Q: What surface of the target does the binder cover?

A: Mostly one face of a helix, where hydrophobic side chains lie among charged ones, along with neighboring strand and loop residues. The target is a GNAT family acetyltransferase from Paucilactobacillus hokkaidonensis. All structures and binding effects here are computed from a model's assessment of the interface, not measured.

Q: The target sequence is: MEIRKVNLKTDLSDISLVYAKSWKHAYARIIPAQYLNELVGDKWISILSKSDREMLVLDNEGQSVGVVTFGVARDSEYSSEGELMSIYLLPEYIHKGYGTKLLKKAEIRLVELGYATIYLWVLAANNSGRNFYKQQGFHVAGNQREIEIGGSNLTEIRYIKNL

The starting design, an 80-residue minibinder, is: QKKPYTSEKLSKSILKSSDEDDSAFLEVVRAVRAGEPFDEEALKLIAKLFHLYNEDITYFLLDKMPPEQREAAEKYLASV

Predicted complex (target, then binder):
Amino acid sequence: MEIRKVNLKTDLSDISLVYAKSWKHAYARIIPAQYLNELVGDKWISILSKSDREMLVLDNEGQSVGVVTFGVARDSEYSSEGELMSIYLLPEYIHKGYGTKLLKKAEIRLVELGYATIYLWVLAANNSGRNFYKQQGFHVAGNQREIEIGGSNLTEIRYIKNL
Amino acid sequence: QKKPYTSEKLSKSILKSSDEDDSAFLEVVRAVRAGEPFDEEALKLIAKLFHLYNEDITYFLLDKMPPEQREAAEKYLASV
Repeated sequence: MEIRKVNLKTDLSDISLVYAKSWKHAYARIIPAQYLNELVGDKWISILSKSDREMLVLDNEGQSVGVVTFGVARDSEYSSEGELMSIYLLPEYIHKGYGTKLLKKAEIRLVELGYATIYLWVLAANNSGRNFYKQQGFHVAGNQREIEIGGSNLTEIRYIKNL
Repeated sequence: QKKPYTSEKLSKSILKSSDEDDSAFLEVVRAVRAGEPFDEEALKLIAKLFHLYNEDITYFLLDKMPPEQREAAEKYLASV
């Protein structure tokens, strides 16, 4: 097991599958089942291949089984902060400390990029994710927003951490 | 009243696995930004820890330290 930079030529299929399987598992009681059941494994390849974001992958014997995505804030009002966009693991790799390891490597990289403060958006209904970020030293910032996924209107909460 | 960031706290982090080096590094970043003083042994350990990470971040952290601690840290970095 090692954490390394993404290889955009070879990893994108594995990473897109990590996204799809993680969504189906983590959001099973939050996002409509019809939407989740229709997710295809290659859904994210195009977006990830053209992203101006950075990715670190958890590599198990040549397979990318986890990913952390981060970089320049996508929200213009928080442009002085770095954004943690997602952490996903294949379901069989959760609850083993790998999410913490991925996050710490991303935080080091964000410090290297010059950020003193980082933020994320987490679904209000994702109690597991919110607990994880609290344990990692993130705090609720007070901002909320609405997003639509699969025809459902969902609330996201902004969390912030000083590095 | 802030307690100094101690060499004991840093040593425990460095003696663990490579994942613990990242934890120790992030804690040093936090302590530097918070203006926490370091004892002499912590400064020596910080200098060794910085060799695991790029020099741009080393320079960033040194610039944030109080002048007396910056001078001591720079001395130890030069001796490694």

How do they meet?

A: Mainly through the binder's second helix. Its F25, L26 and V29 cover the patch around target I108 and V111, while its D19 and D22 form salt bridges with target K101 and K105.

Q: Each round edits the binder in the best design so far. What does R30F do?

A: R30F sharply decreases predicted affinity. In the second helix, R30 only grazes target L163, yet with phenylalanine the binder has no reliable placement. That light contact does not explain so large a loss.

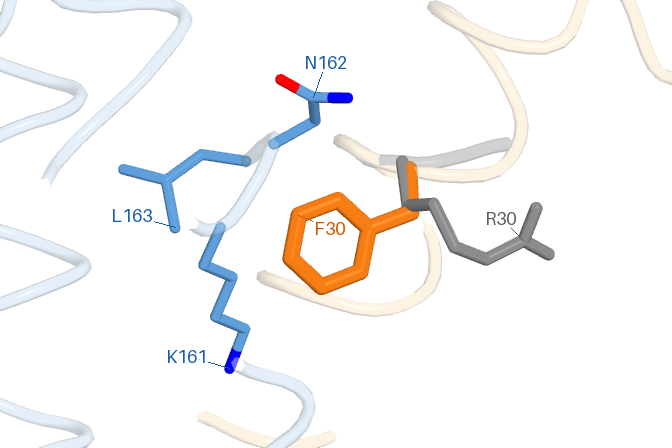
R30F overlaid on the earlier pose, with the old side chain gray, the new one orange, and target K161, N162 and L163 blue. These views use one predicted model apiece and draw its polar contacts as dashes; the text counts only contacts that most of the models share.

Q: And R33K, a turn along that helix?

A: With R33K, predicted affinity decreases greatly. The arginine hydrogen-bonds to the backbone of target Y115 and L163 and rests against A116 and L163, whereas the lysine variant cannot be docked with confidence. Charge alone seems unable to replace arginine's broad, hydrogen-bonding tip.

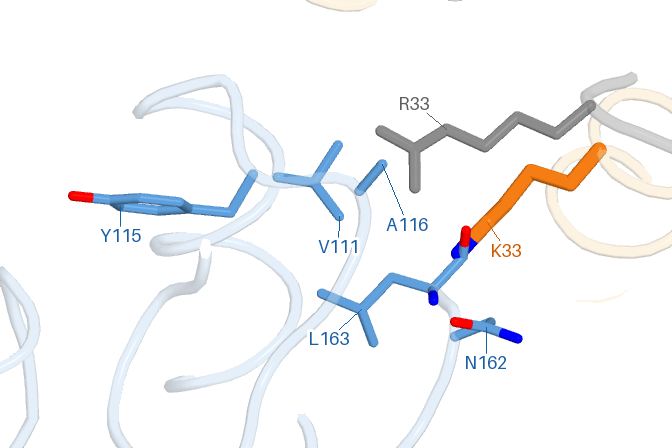
R33K on the earlier pose, near target Y115, A116 and L163.

Q: What about L26Q?

A: L26Q brings a large decrease in predicted affinity. The leucine lies mid-helix against target K104, E107 and I108, and glutamine leaves the binding mode uncertain. A polar amide probably suits I108 and the carbon stems of its charged neighbors poorly.

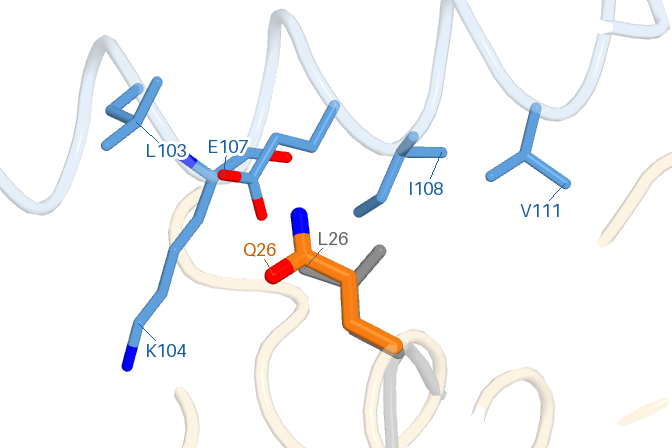
L26Q on the earlier pose, facing target K104, E107 and I108.

Q: How does R33F fare?

A: Predicted affinity decreases steeply with R33F, and no dependable complex emerges. A phenyl ring cannot donate arginine's hydrogen bonds to the target backbone at Y115 and L163, which may be why.

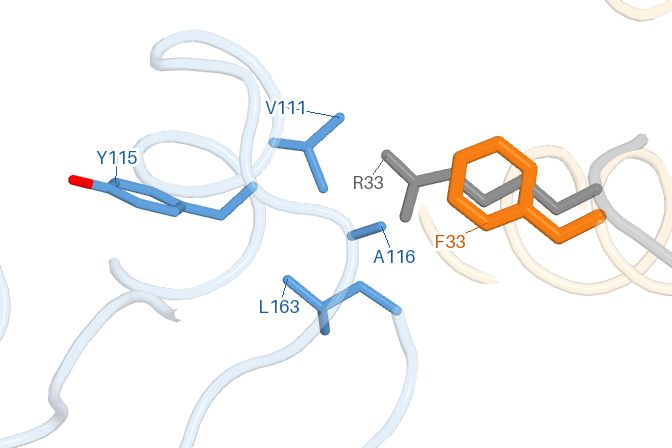
R33F on the earlier pose, beside target Y115, A116 and L163.

Q: What happens with L10F, in the first helix?

A: L10F increases predicted affinity and is carried forward. Leucine has no consistent target contact, but phenylalanine lies against target K5 and R109, and the binder shifts. The backbones of binder I14 and S17 now hydrogen-bond to target K105, and I14 meets target I108. The larger ring plausibly helps draw the first helix into the interface.

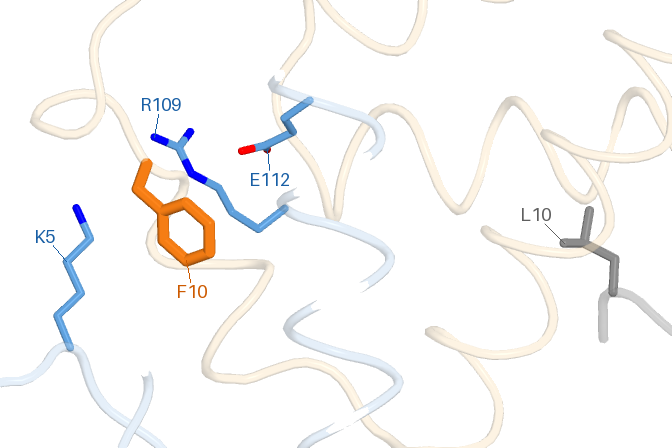
L10F with the old binder laid onto the new pose, near target K5, R109 and E112.

Q: And A42I, in the third helix?

A: A42I greatly increases predicted affinity and joins L10F in the best design so far. Neither side chain holds a contact with the target. Elsewhere, binder S7 gains hydrogen bonds to target R109 and E112, and F10 reaches target I108. The effect looks indirect, perhaps through altered packing within the binder.

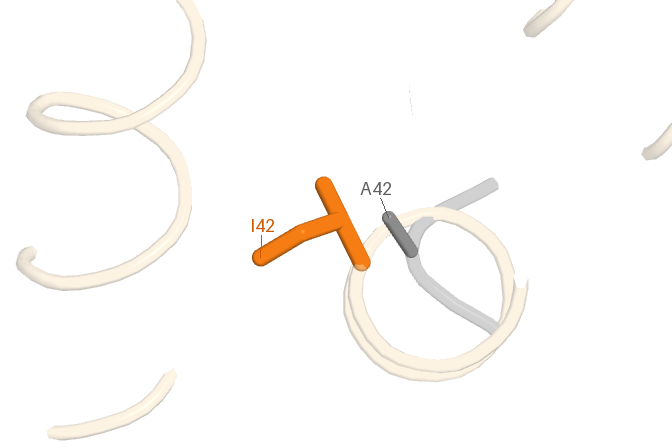
A42I, with no target residue close enough to draw.

Q: What do Y5F and L26K do together?

A: Y5F with L26K decreases predicted affinity severely, leaving the pose unresolved. In a binder loop, Y5F removes the hydroxyl that bonds to target E112. L26K puts a positive charge where leucine nestles against target K104, E107 and I108. Either edit could be responsible.

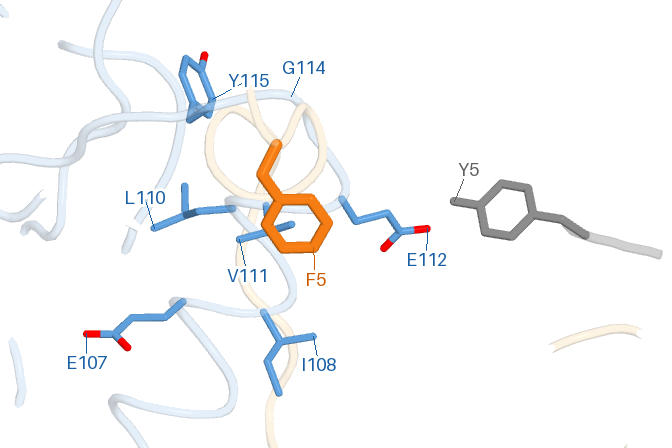
Y5F on the earlier pose, near target V111, E112 and Y115.

Q: How about F60E, in the fourth helix?

A: A large decrease in predicted affinity follows F60E. The ring covers target V111 and E112, while glutamate keeps no stable contact, and binder Y5 and S7 also lose their hold on E112. Trading hydrophobic cover for a negative charge beside a target glutamate likely unsettles this patch.

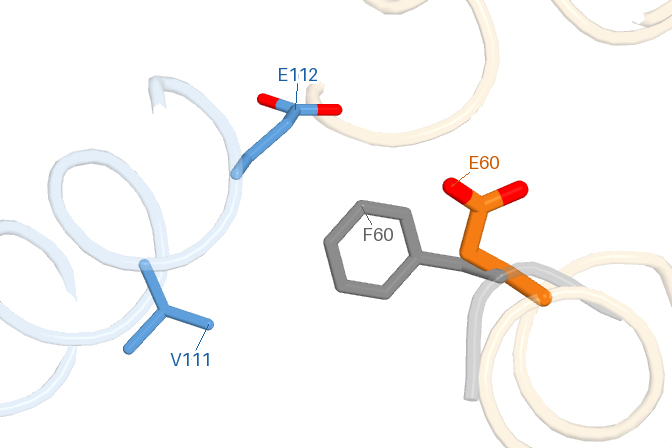
F60E beside target V111 and E112.

Q: And D19V combined with L26Q?

A: Under D19V and L26Q, predicted affinity decreases sharply, with no trustworthy pose. Valine cannot keep the salt bridge to target K101, and glutamine replaces the leucine against target I108. Since L26Q is already damaging alone, the cost of D19V is unknown.

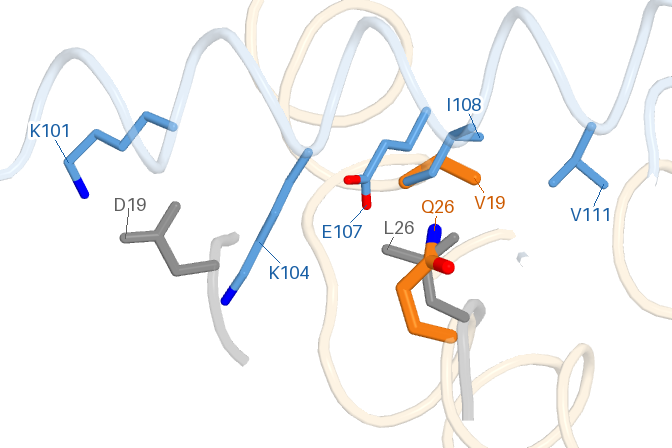
L26Q and D19V on the earlier pose, with target K101, K104, E107 and I108.

Q: What comes of L15W with R33Y?

A: Predicted affinity decreases with L15W and R33Y. In the first helix, L15 touches target I3, R4 and L56; tryptophan touches L56 and R109. Y33 keeps the hydrogen bond to the target backbone at Y115 but not at L163. Binder D19 gains a salt bridge to target K104, while Y5 lets go of target E112 and S7 of target R109. The edits' shares cannot be separated.

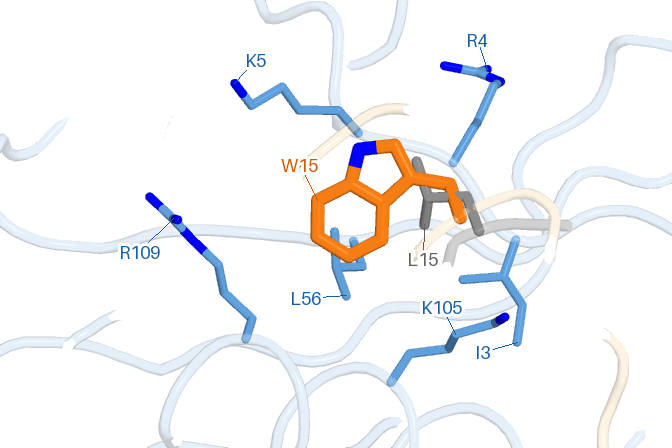
L15W among target I3, R4, L56 and R109.

Q: What about S7Y and L26Y?

A: S7Y plus L26Y decreases predicted affinity heavily, and the binder's position becomes uncertain. The small S7 bonds to target R109 and E112, and L26 fits against the same target helix. Tyrosine may be too bulky at either site.

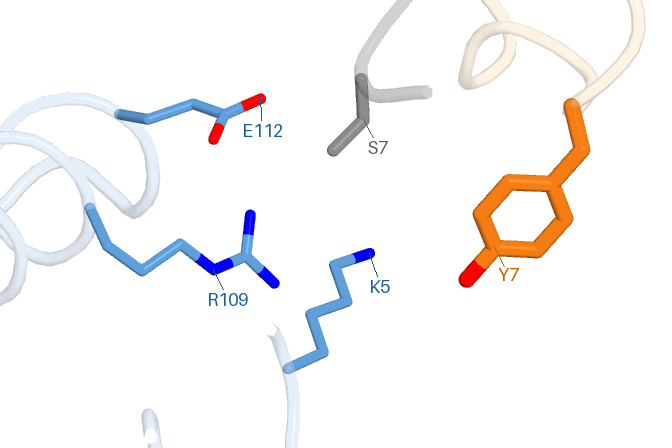
S7Y on the earlier pose, near target K5, R109 and E112.

Q: And the round with S23Q and R33T?

A: S23Q and R33T give a steep decrease in predicted affinity and no credible docking. In the second helix, S23 hydrogen-bonds to target K104. Glutamine may overshoot that partner, and threonine is probably too short for arginine's bonds to the target backbone, though neither edit is isolated.

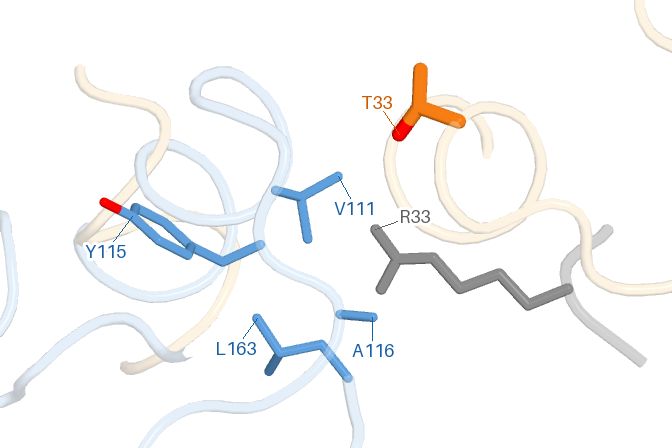
R33T on the earlier pose, near target Y115, A116 and L163.

Q: What does L15E do?

A: L15E leaves predicted affinity about unchanged, so leucine stays. Glutamate gives up target I3 and L56, keeps R4, and hydrogen-bonds to the backbone of K5. Binder D19 switches its salt bridge from target K101 to K104. The gains and losses appear to balance.

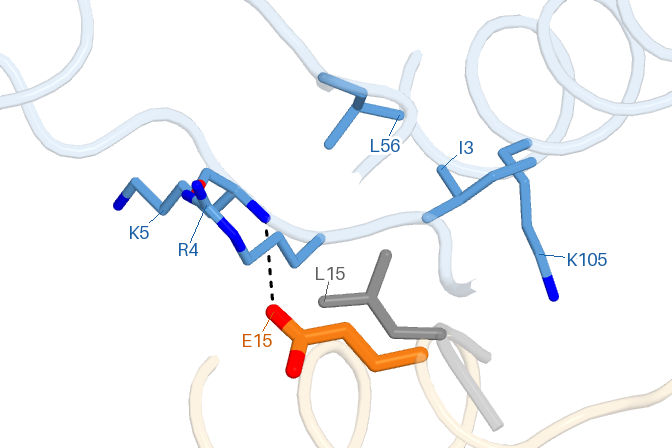
L15E alongside target I3, R4, K5 and L56.

Q: How do F10H and D19Y fare?

A: Together, F10H and D19Y greatly decrease predicted affinity. F10 by now lies against target I108 and E112; histidine bonds to E112 but leaves I108. Y19 touches target K101 and K104 without aspartate's salt bridge, and binder Y5 and S7 lose their hydrogen bonds to the target. Lost hydrophobic contact and lost charge pairing could both contribute.

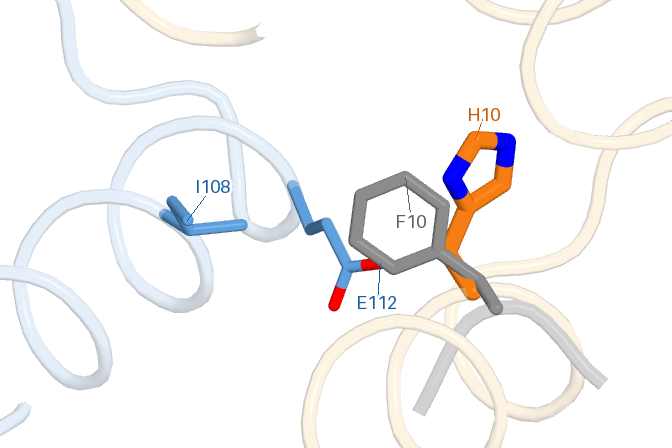
F10H next to target I108 and E112.

Q: What about K9G with L52G?

A: Predicted affinity increases with K9G and L52G, and both are kept. Position 9 is in the first helix and 52 in a loop, and neither steadily touches the target before or after. Binder S7 loses its bond to target R109, so the contacts do not explain the gain.

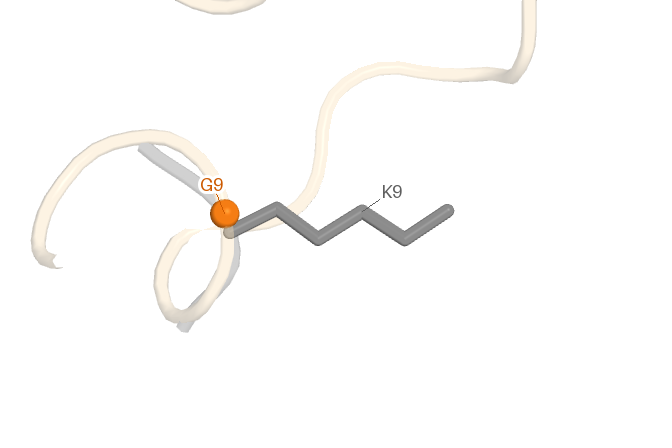
K9G, with no target residue near enough to show.

Q: And I14Y, in the first helix?

A: With I14Y, predicted affinity holds roughly steady, so isoleucine remains. Tyrosine preserves the backbone bond to target K105 and the contact with I108, and also leans on K105 and R109. Binder L15 trades target I3 for K5. Here, added contact brings no clear benefit.

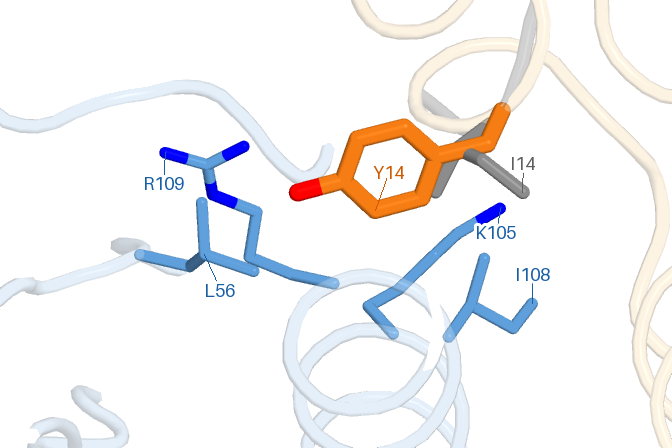
I14Y near target K105, I108 and R109.

Q: Which design is best overall?

A: The one carrying K9G, L10F, A42I and L52G, with a confidently modelled interface and predicted affinity far above the start. Its sequence is: QKKPYTSEGFSKSILKSSDEDDSAFLEVVRAVRAGEPFDEEILKLIAKLFHGYNEDITYFLLDKMPPEQREAAEKYLASV

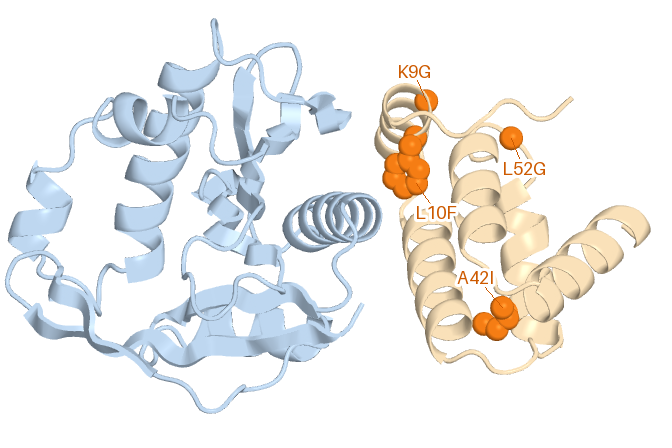
The whole final complex, with the target pale blue, the binder pale orange, and side chains that differ from the start as orange spheres.

Q: What does this target want from a binder?

A: The predictions favor hydrophobic cover over target I108 and V111, supplied by binder F10, I14, F25, L26, V29 and F60. Around it sit polar partners: acidic D19 and D22 for target K101 and K105, the S23 hydroxyl for target K104, and the Y5 and S7 hydroxyls for target E112. Those polar roles rest on modelled contacts, since no edit isolates them.

They also favor arginine at binder position 33, bonding to the target backbone, and at 30. Binder positions 14 and 15 tolerate tyrosine and glutamate respectively, and positions outside the interface matter too, notably isoleucine at 42. They argue against polar replacements for L26, an acid at 60 beside target E112, and replacing R33, even with lysine.